# Nanobody substitutions at the strand surface of Regulation of enolase protein 1

A tyrosine on one strand of Regulation of enolase protein 1, from Pseudomonadota, meets both CDR2 and CDR3 of the starting nanobody (VHH). Nearby strands and loops mix hydrophobic and charged side chains. All structures and binding outcomes described here come from computation, and none from measurement.

Target sequence, possibly a single domain: MKGDFTAQVHVQGDFKTLYDQAGLMVRVDERNWVKTGVEVSDGALMLGSVLTCGQSDWATGVFDDSSSGLWLRVTVAKGVMRIQHSSDGLRWPLLRPAAFPLSERYAVGPMCCSPERGGLEVVFSHFEVMPALGKDLHDLT

Starting nanobody: DVQLQASGGGSVQAGGSLRLSCVASQNILLFEAVGWYRQVPGSQRERVALIIHGKITYAGSVEGRFTISRDNAKNSIYLQMNNLKPEDSAVYYCRAWGLDDYWGQGTQVTVSS

Modelled complex:
Amino acid sequence: MKGDFTAQVHVQGDFKTLYDQAGLMVRVDERNWVKTGVEVSDGALMLGSVLTCGQSDWATGVFDDSSSGLWLRVTVAKGVMRIQHSSDGLRWPLLRPAAFPLSERYAVGPMCCSPERGGLEVVFSHFEVMPALGKDLHDLT
Amino acid sequence: DVQLQASGGGSVQAGGSLRLSCVASQNILLFEAVGWYRQVPGSQRERVALIIHGKITYAGSVEGRFTISRDNAKNSIYLQMNNLKPEDSAVYYCRAWGLDDYWGQGTQVTVSS
Repeated sequence: MKGDFTAQVHVQGDFKTLYDQAGLMVRVDERNWVKTGVEVSDGALMLGSVLTCGQSDWATGVFDDSSSGLWLRVTVAKGVMRIQHSSDGLRWPLLRPAAFPLSERYAVGPMCCSPERGGLEVVFSHFEVMPALGKDLHDLT
Repeated sequence: DVQLQASGGGSVQAGGSLRLSCVASQNILLFEAVGWYRQVPGSQRERVALIIHGKITYAGSVEGRFTISRDNAKNSIYLQMNNLKPEDSAVYYCRAWGLDDYWGQGTQVTVSS
């Protein structure tokens, strides 16, 4: 992707084994990337993000997921990244904002990973990338 | 590209100790997780110890006997193995993941009774 963007996707999977995960990845280079989505941790499926800007960090959140999946949205604009999630595709609570490098190009796409097993099945649907939405940080729509 | 080089394996009597080292070719702070796995022939690799998201976890069979640590300045991960048992005999691999998933080539540990 060139310029500011929003990416979003719906994610559904059989997340059962510790560290099973799926969501979105945004990459500038080896030192500057983020992956975000759901991850099995501490006996539960959690919202999470791993942000790396020279050093890797991790943020988590709980969510009510007894349903058939979750929407994820990442907006990168003006050196700021914003991660949101949604159960219904209509309201988009914020997981986190963060500084993220300005770049001429970003690699963005779905990701999944199961470090402790094979056979994780994930369905990504409605993946799209569009110009940055231009919404206020606290705009949940 | 990341290279992980494991060393420190060897032969030891039951009750003895060994210290494994793993040197990464990249800054280990770039990884979400770093740790040690082991494999006996004919089995899958199993987690021994992991530093992930600022938290350390151990397999139950080694808890209290093994200690994982890291030295960020040396891009190194260590496994101190105390009170070794014959069932600890395996090839030990270091692993790191984040953007991608990397494995070392392994180091043999043999514990005789």

Numbering is sequential along each chain and follows no antibody scheme. All substitutions are in the nanobody, and each mutant is built on and compared with the template, the best design so far.

## CDR3 and the patch around target Trp33

The first mutant, L30I/R95G/L99I, is predicted to bind more weakly. In the template, CDR1 Leu30 rests against target Arg31 and Gly54, and CDR3 Leu99 against target Met25, Arg27 and Trp33. CDR3 Arg95 hydrogen-bonds to the backbone of target Pro115 and pairs with Glu116, which glycine cannot reproduce. The mutant has no reliable pose, so the cause remains open.

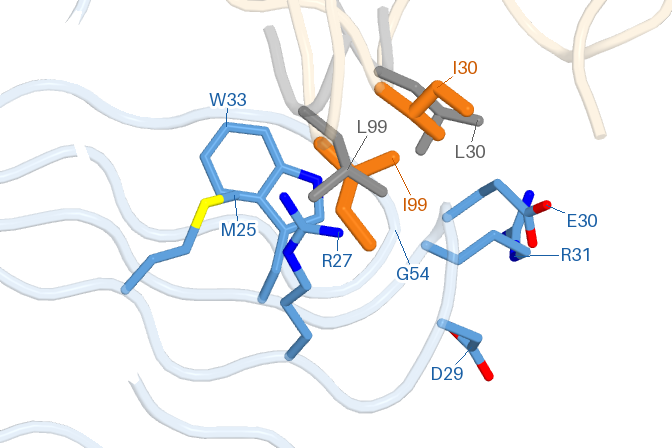
L99I and L30I near target Met25, Arg27, Arg31 and Trp33, with old side chains gray, new ones orange and target residues blue. Here and below, any dashes link polar atoms that lie close in one sampled model; the text follows the consensus of the predictions, so the two can differ.

For F31H/K55S/L99E, the predicted effect is strongly negative, and no dependable complex emerges. CDR1 Phe31 only grazes target Ser56, but CDR2 Lys55 forms a salt bridge with target Asp42 that serine cannot. Glutamate at binder position 99 may also be a poor partner for the nonpolar surfaces of target Met25 and Trp33.

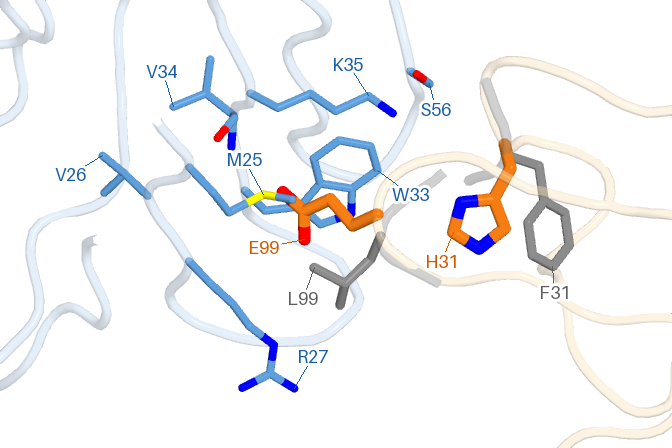
L99E and F31H, laid onto the template's pose, near target Met25, Trp33 and Ser56.

L30I/I52K/L99I is predicted to bind more tightly and becomes the template. CDR2 Lys52 lies against target Tyr19, as isoleucine did, and adds a salt bridge to target Glu39. Lysine suits both roles, having a hydrocarbon stem and a charged tip. Binder Ile30 trades target Gly54 for Glu30, while binder Ile99 leaves target Met25, reaches Asp29 and Glu30, and makes a backbone hydrogen bond to Arg27.

Elsewhere, binder His53 gains target Val50 and binder Asp100 pairs with target Arg27. Binder Arg95 loses its salt bridge, and Gly98 its backbone hydrogen bond to target Lys35. Both new isoleucines also occur in the first mutant, so they are evidently no guarantee of improvement.

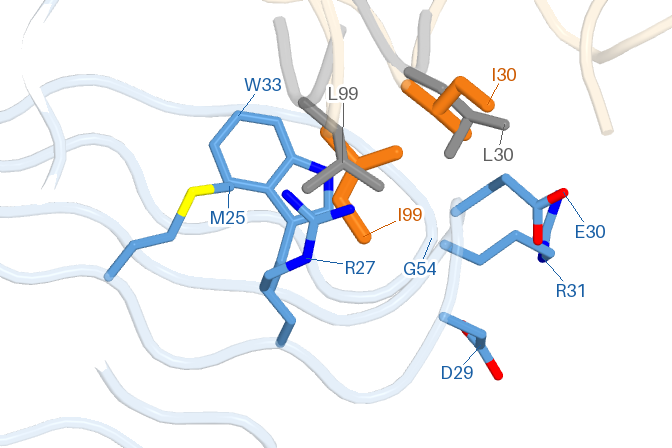
L99I and L30I beside target Arg27, Asp29, Glu30, Arg31 and Trp33.

## CDR1, CDR2 and the neighboring strands

N27S/L29N/V34I is predicted to be harmless, with no clear gain, and is not kept. Binder Asn29 preserves leucine's contact with target Gln55 and its backbone hydrogen bond to Ser56, which needs no particular side chain. Binder position 27 is peripheral, and position 34 makes no lasting contact. Binder Arg47 and Trp97 lose their packing on target Glu116 and Tyr19, respectively, at no apparent net cost.

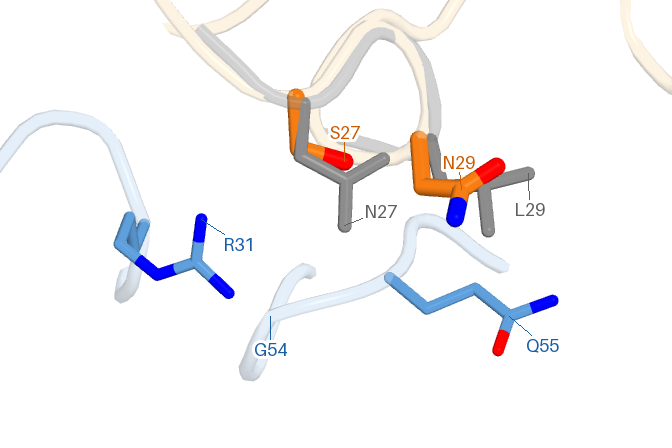
L29N and N27S near target Arg31, Gly54 and Gln55.

L29F/E32D/K52T/T57S is expected to hurt considerably and cannot be placed with confidence. Threonine at binder position 52 lacks the charge to pair with target Glu39. The mutant also adds bulk beside target Gln55 and shortens CDR1 Glu32, the partner of target Lys35. CDR2 Thr57 has only a glancing contact with target Tyr19 to lose.

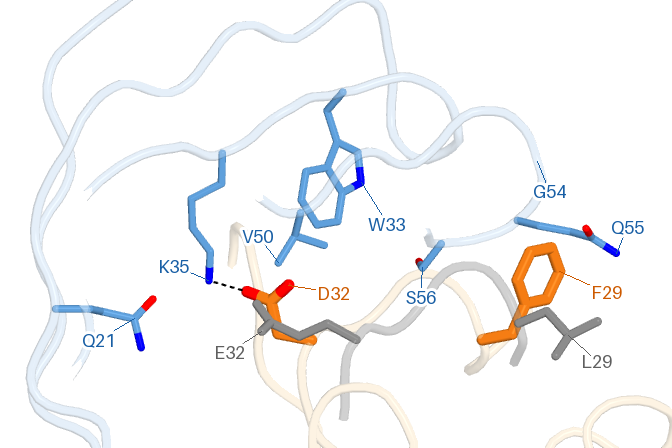
E32D and L29F near target Lys35, Val50 and Gln55.

Weaker binding is predicted for E32D/L50T/R95Y/W97D. Binder Asp32 still engages target Lys35 and Val50, but CDR2 Thr50 replaces leucine's packing on target Tyr19 with a hydrogen bond. CDR3 Asp97 pairs with target Lys35, abandoning tryptophan's hold on Tyr19 and Pro115. Binder Tyr95 merely brushes that proline, and His53 leaves target Val50. The new polar bonds probably do not repay the lost nonpolar contact.

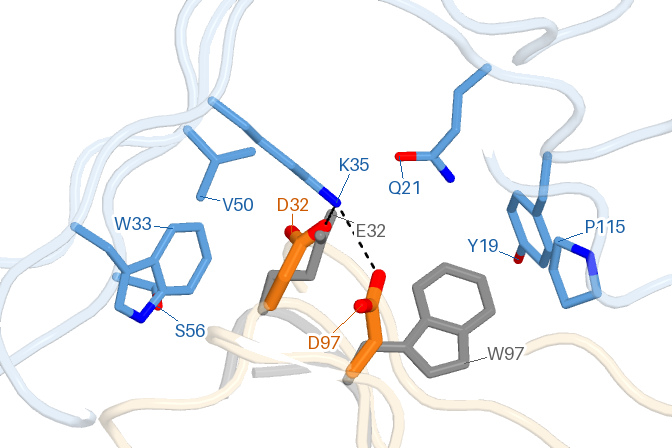
E32D and W97D among target Tyr19, Lys35, Val50 and Pro115.

F31P/L50W/K52R/D100E is predicted to be very harmful, although both charged positions keep their sign. With no credible pose, the explanation is tentative. Tryptophan and arginine may crowd target Tyr19, proline may distort CDR1, and the longer Glu100 may misalign the salt bridge to target Arg27.

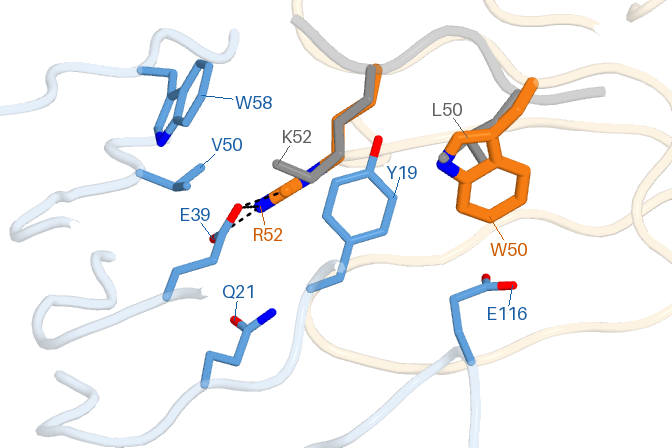
K52R and L50W near target Tyr19, Glu39 and Trp58.

## The flanks of CDR1 and CDR3

L29N/R95G/D100R is predicted to bind more weakly. Binder Asn29 again keeps leucine's contacts, but Gly95 gives up target Pro115, and Arg100 only skims target Glu30 where aspartate paired with Arg27. Binder Trp97 also loses target Tyr19 and Pro115, and His53 loses target Val50. These wider losses suggest that the loops sit less snugly.

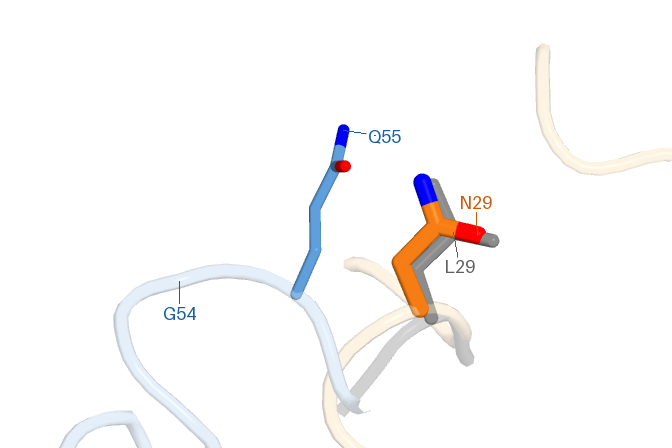
L29N beside target Gly54 and Gln55.

A large negative effect is predicted for L29Y/E32D/K52A/G98V, whose pose is unresolved. Alanine at binder position 52 cannot bridge to target Glu39 and offers Tyr19 little surface. Tyrosine adds bulk near target Gln55, and aspartate shortens the reach toward Lys35. Valine may also restrict CDR3 at Gly98, which sits at the edge of target Trp33.

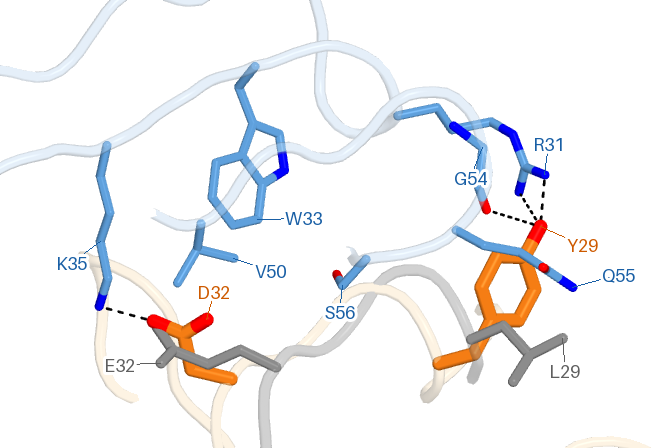
E32D and L29Y near target Lys35, Val50, Gln55 and Ser56.

L29N/I30Y/G98E is predicted to bind far more weakly and yields no trustworthy structure. Since binder Asn29 is tolerated in an earlier mutant, the other substitutions are likelier causes. Tyrosine may be too large for the place of binder Ile30 against target Glu30 and Arg31, and glutamate puts a charged side chain near target Trp33 where there was none.

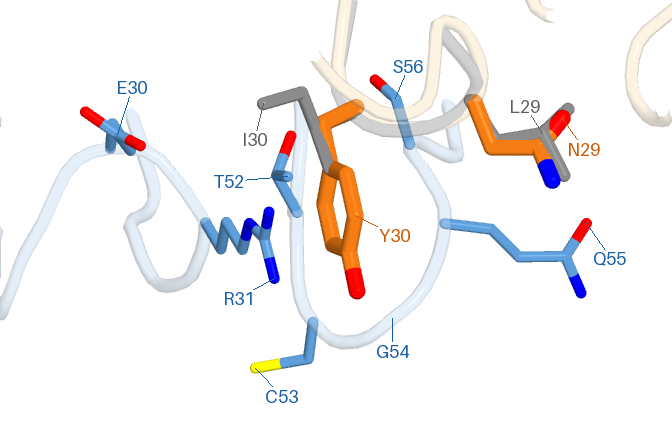
I30Y and L29N near target Glu30, Arg31 and Gln55.

F31Q/L50F/G98P/I99V is expected to hurt badly, and its placement is uncertain. Proline constrains the CDR3 backbone, while valine offers less surface than binder Ile99 to target Arg27 and Trp33. The mutant also enlarges a side chain against target Tyr19 and removes a ring from CDR1, and these effects cannot be separated.

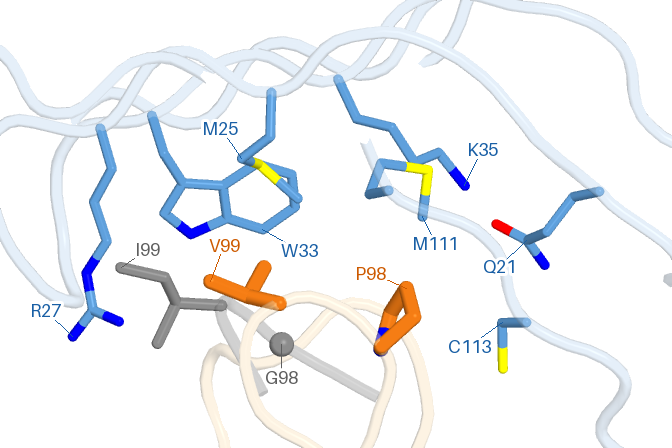
I99V and G98P near target Met25, Arg27, Trp33 and Lys35.

L29N/V34I/R95G/D100R is predicted to be helpful, and all four substitutions enter the template. Binder Asn29 holds target Gln55 and Ser56 as before, while Ile34, Gly95 and Arg100 make no persistent target contact. The links from binder position 95 to target Pro115 and from position 100 to Arg27 disappear, as does framework Tyr37's hydrogen bond to target Glu116.

Direct contacts therefore do not explain the gain. Only V34I distinguishes this mutant from L29N/R95G/D100R, and here binder Trp97 and His53 keep their packing. Ile34 may support the loops from within, though only in some settings, since N27S/L29N/V34I brings no predicted gain.

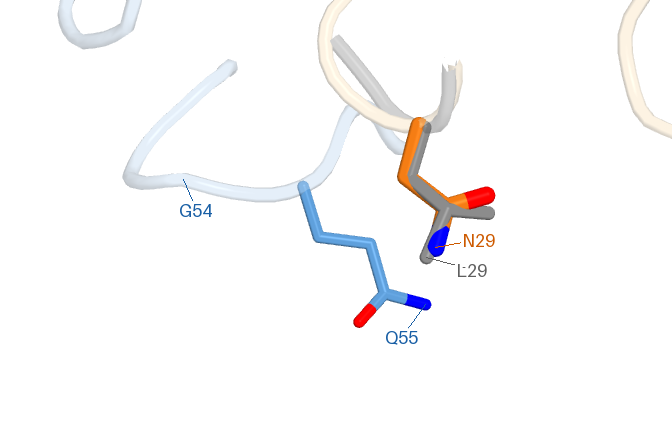
L29N next to target Gly54 and Gln55.

## Around target Tyr19 and Glu30

Much weaker binding is predicted for I30L/T57S/W97Y/I99L. Binder Tyr97 keeps target Pro115 but loses Tyr19, from which Ser57 also withdraws. Binder Leu99 gains target Met25 but loses Asp29 and the backbone bond to Arg27, while Leu30 exchanges target Glu30 for a backbone bond to Ser56. Target Glu30 releases binder Val2 and Gln26 and takes up Arg100 and Tyr102. Those new bonds, and relief of its repulsion with binder Asp1, apparently fall short of compensating.

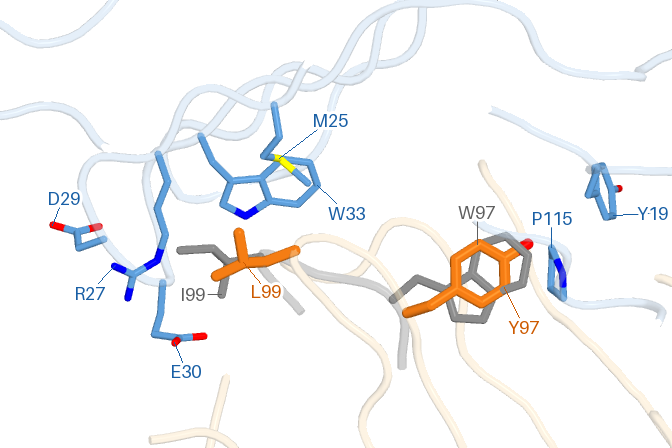
I99L and W97Y near target Tyr19, Arg27, Trp33 and Pro115.

The predicted effect of L50F/K52H/W97Y/Y102K is strongly negative, with no convincing pose. Binder Leu50, Lys52 and Trp97 all lie against target Tyr19, so its surroundings change at once. Histidine, short and mostly neutral, is also unlikely to preserve the bridge to target Glu39. CDR3 Tyr102 has only marginal contact with target Glu30 in the template.

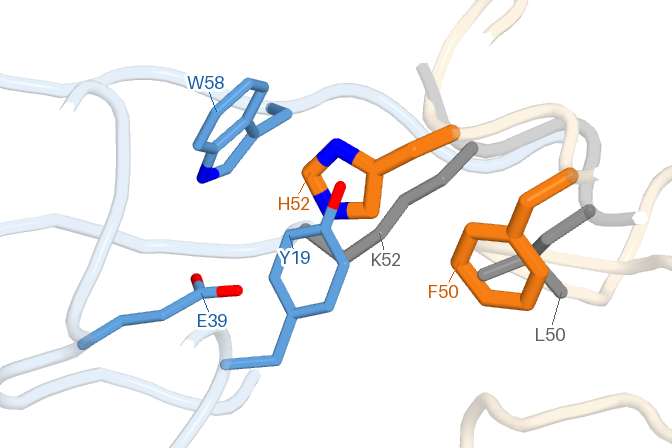
K52H and L50F around target Tyr19, Glu39 and Trp58.

N29L/I30L/I99L is predicted to be harmful. Contacts at binder position 29 are unchanged, but Leu30 shifts from target Glu30 to Gly54, and Leu99 again gains target Met25 at the expense of Asp29 and the Arg27 backbone bond. Target Glu30 pairs with binder Arg100 and loses Val2 and Gln26. Isoleucine's branching near the backbone may seat these loops better in this template.

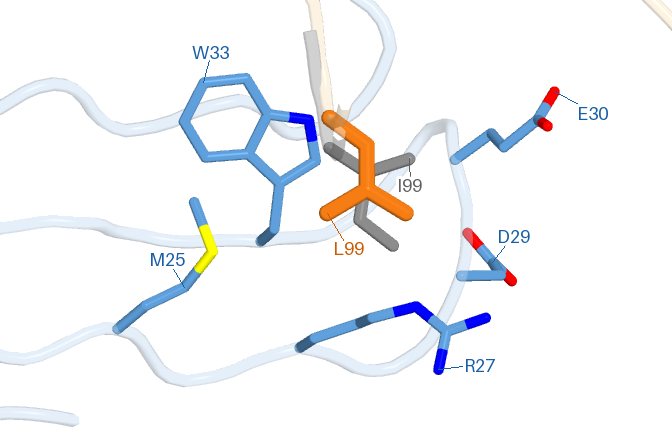
I99L among target Met25, Arg27, Asp29, Glu30 and Trp33.

N29G/K52Y/W97F/I99L is predicted to bind much more weakly and has no well-defined pose. Binder Tyr52 lacks a charge for target Glu39, and Phe97 has a smaller ring with which to span target Tyr19 and Pro115. Glycine may loosen CDR1, and Leu99 may again forfeit the bond to target Arg27.

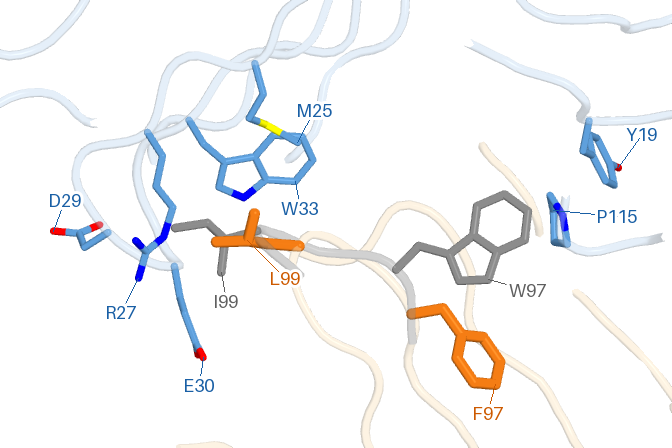
I99L and W97F near target Tyr19, Arg27, Trp33 and Pro115.

N29L/K52I/I99L is expected to hurt severely, and the complex is again unresolved. It shares two substitutions with the less damaging N29L/I30L/I99L, which points toward loss of binder Lys52's salt bridge to target Glu39. The two mutants also differ at binder position 30, so this remains an inference.

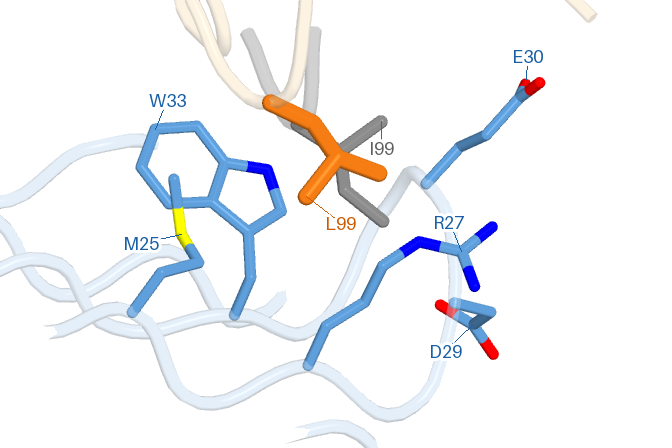
I99L near target Met25, Arg27 and Trp33.

For N27K/E32Y/G98Y/I99Y, the predicted effect is large and negative, and no secure pose is found. Binder Tyr32 cannot form glutamate's salt bridge to target Lys35, and adjacent CDR3 tyrosines may overfill the patch at target Met25 and Trp33. Binder Lys27 also brings positive charge near target Arg31.

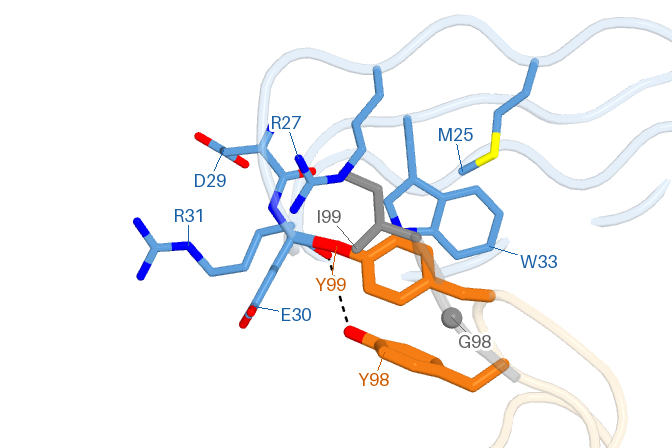
I99Y and G98Y near target Met25, Arg27, Arg31 and Trp33.

## The assembled interface

The best design carries L29N, L30I, V34I, I52K, R95G, L99I and D100R. It is predicted to bind far more tightly than the starting nanobody, with moderate confidence in the modelled interface.

Final nanobody: DVQLQASGGGSVQAGGSLRLSCVASQNINIFEAIGWYRQVPGSQRERVALIKHGKITYAGSVEGRFTISRDNAKNSIYLQMNNLKPEDSAVYYCGAWGIRDYWGQGTQVTVSS

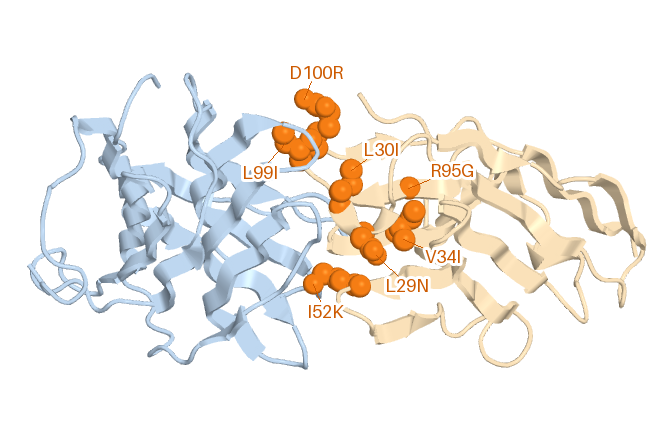
The whole final complex, with the target pale blue, the binder pale orange and side chains that differ from the start as orange spheres.

The predictions favor enclosing target Tyr19 with binder Leu50, Trp97 and Lys52, with the tryptophan extending to target Pro115 and the lysine to Glu39. They favor isoleucine at binder position 30, against target Glu30 and Arg31, and at position 99, against target Arg27 and Trp33. Binder His53 covers target Val50 and Trp58, and Gln26 hydrogen-bonds to target Glu30. Complementary charges complete the site, pairing binder Glu32, Lys55 and Arg47 with target Lys35, Asp42 and Glu116, respectively.

Binder position 29 accepts leucine or asparagine, keeping its backbone bond to target Ser56. Direct contacts from binder positions 95 and 100 appear dispensable when Ile34 is present.

The predictions disfavor replacing binder Lys52, Trp97, Phe31 or Gly98, placing aromatic rings at positions 29, 30, 50 or 99, and trading nonpolar packing for extra polar bonds. Because these substitutions occur only in combinations, each preference is provisional.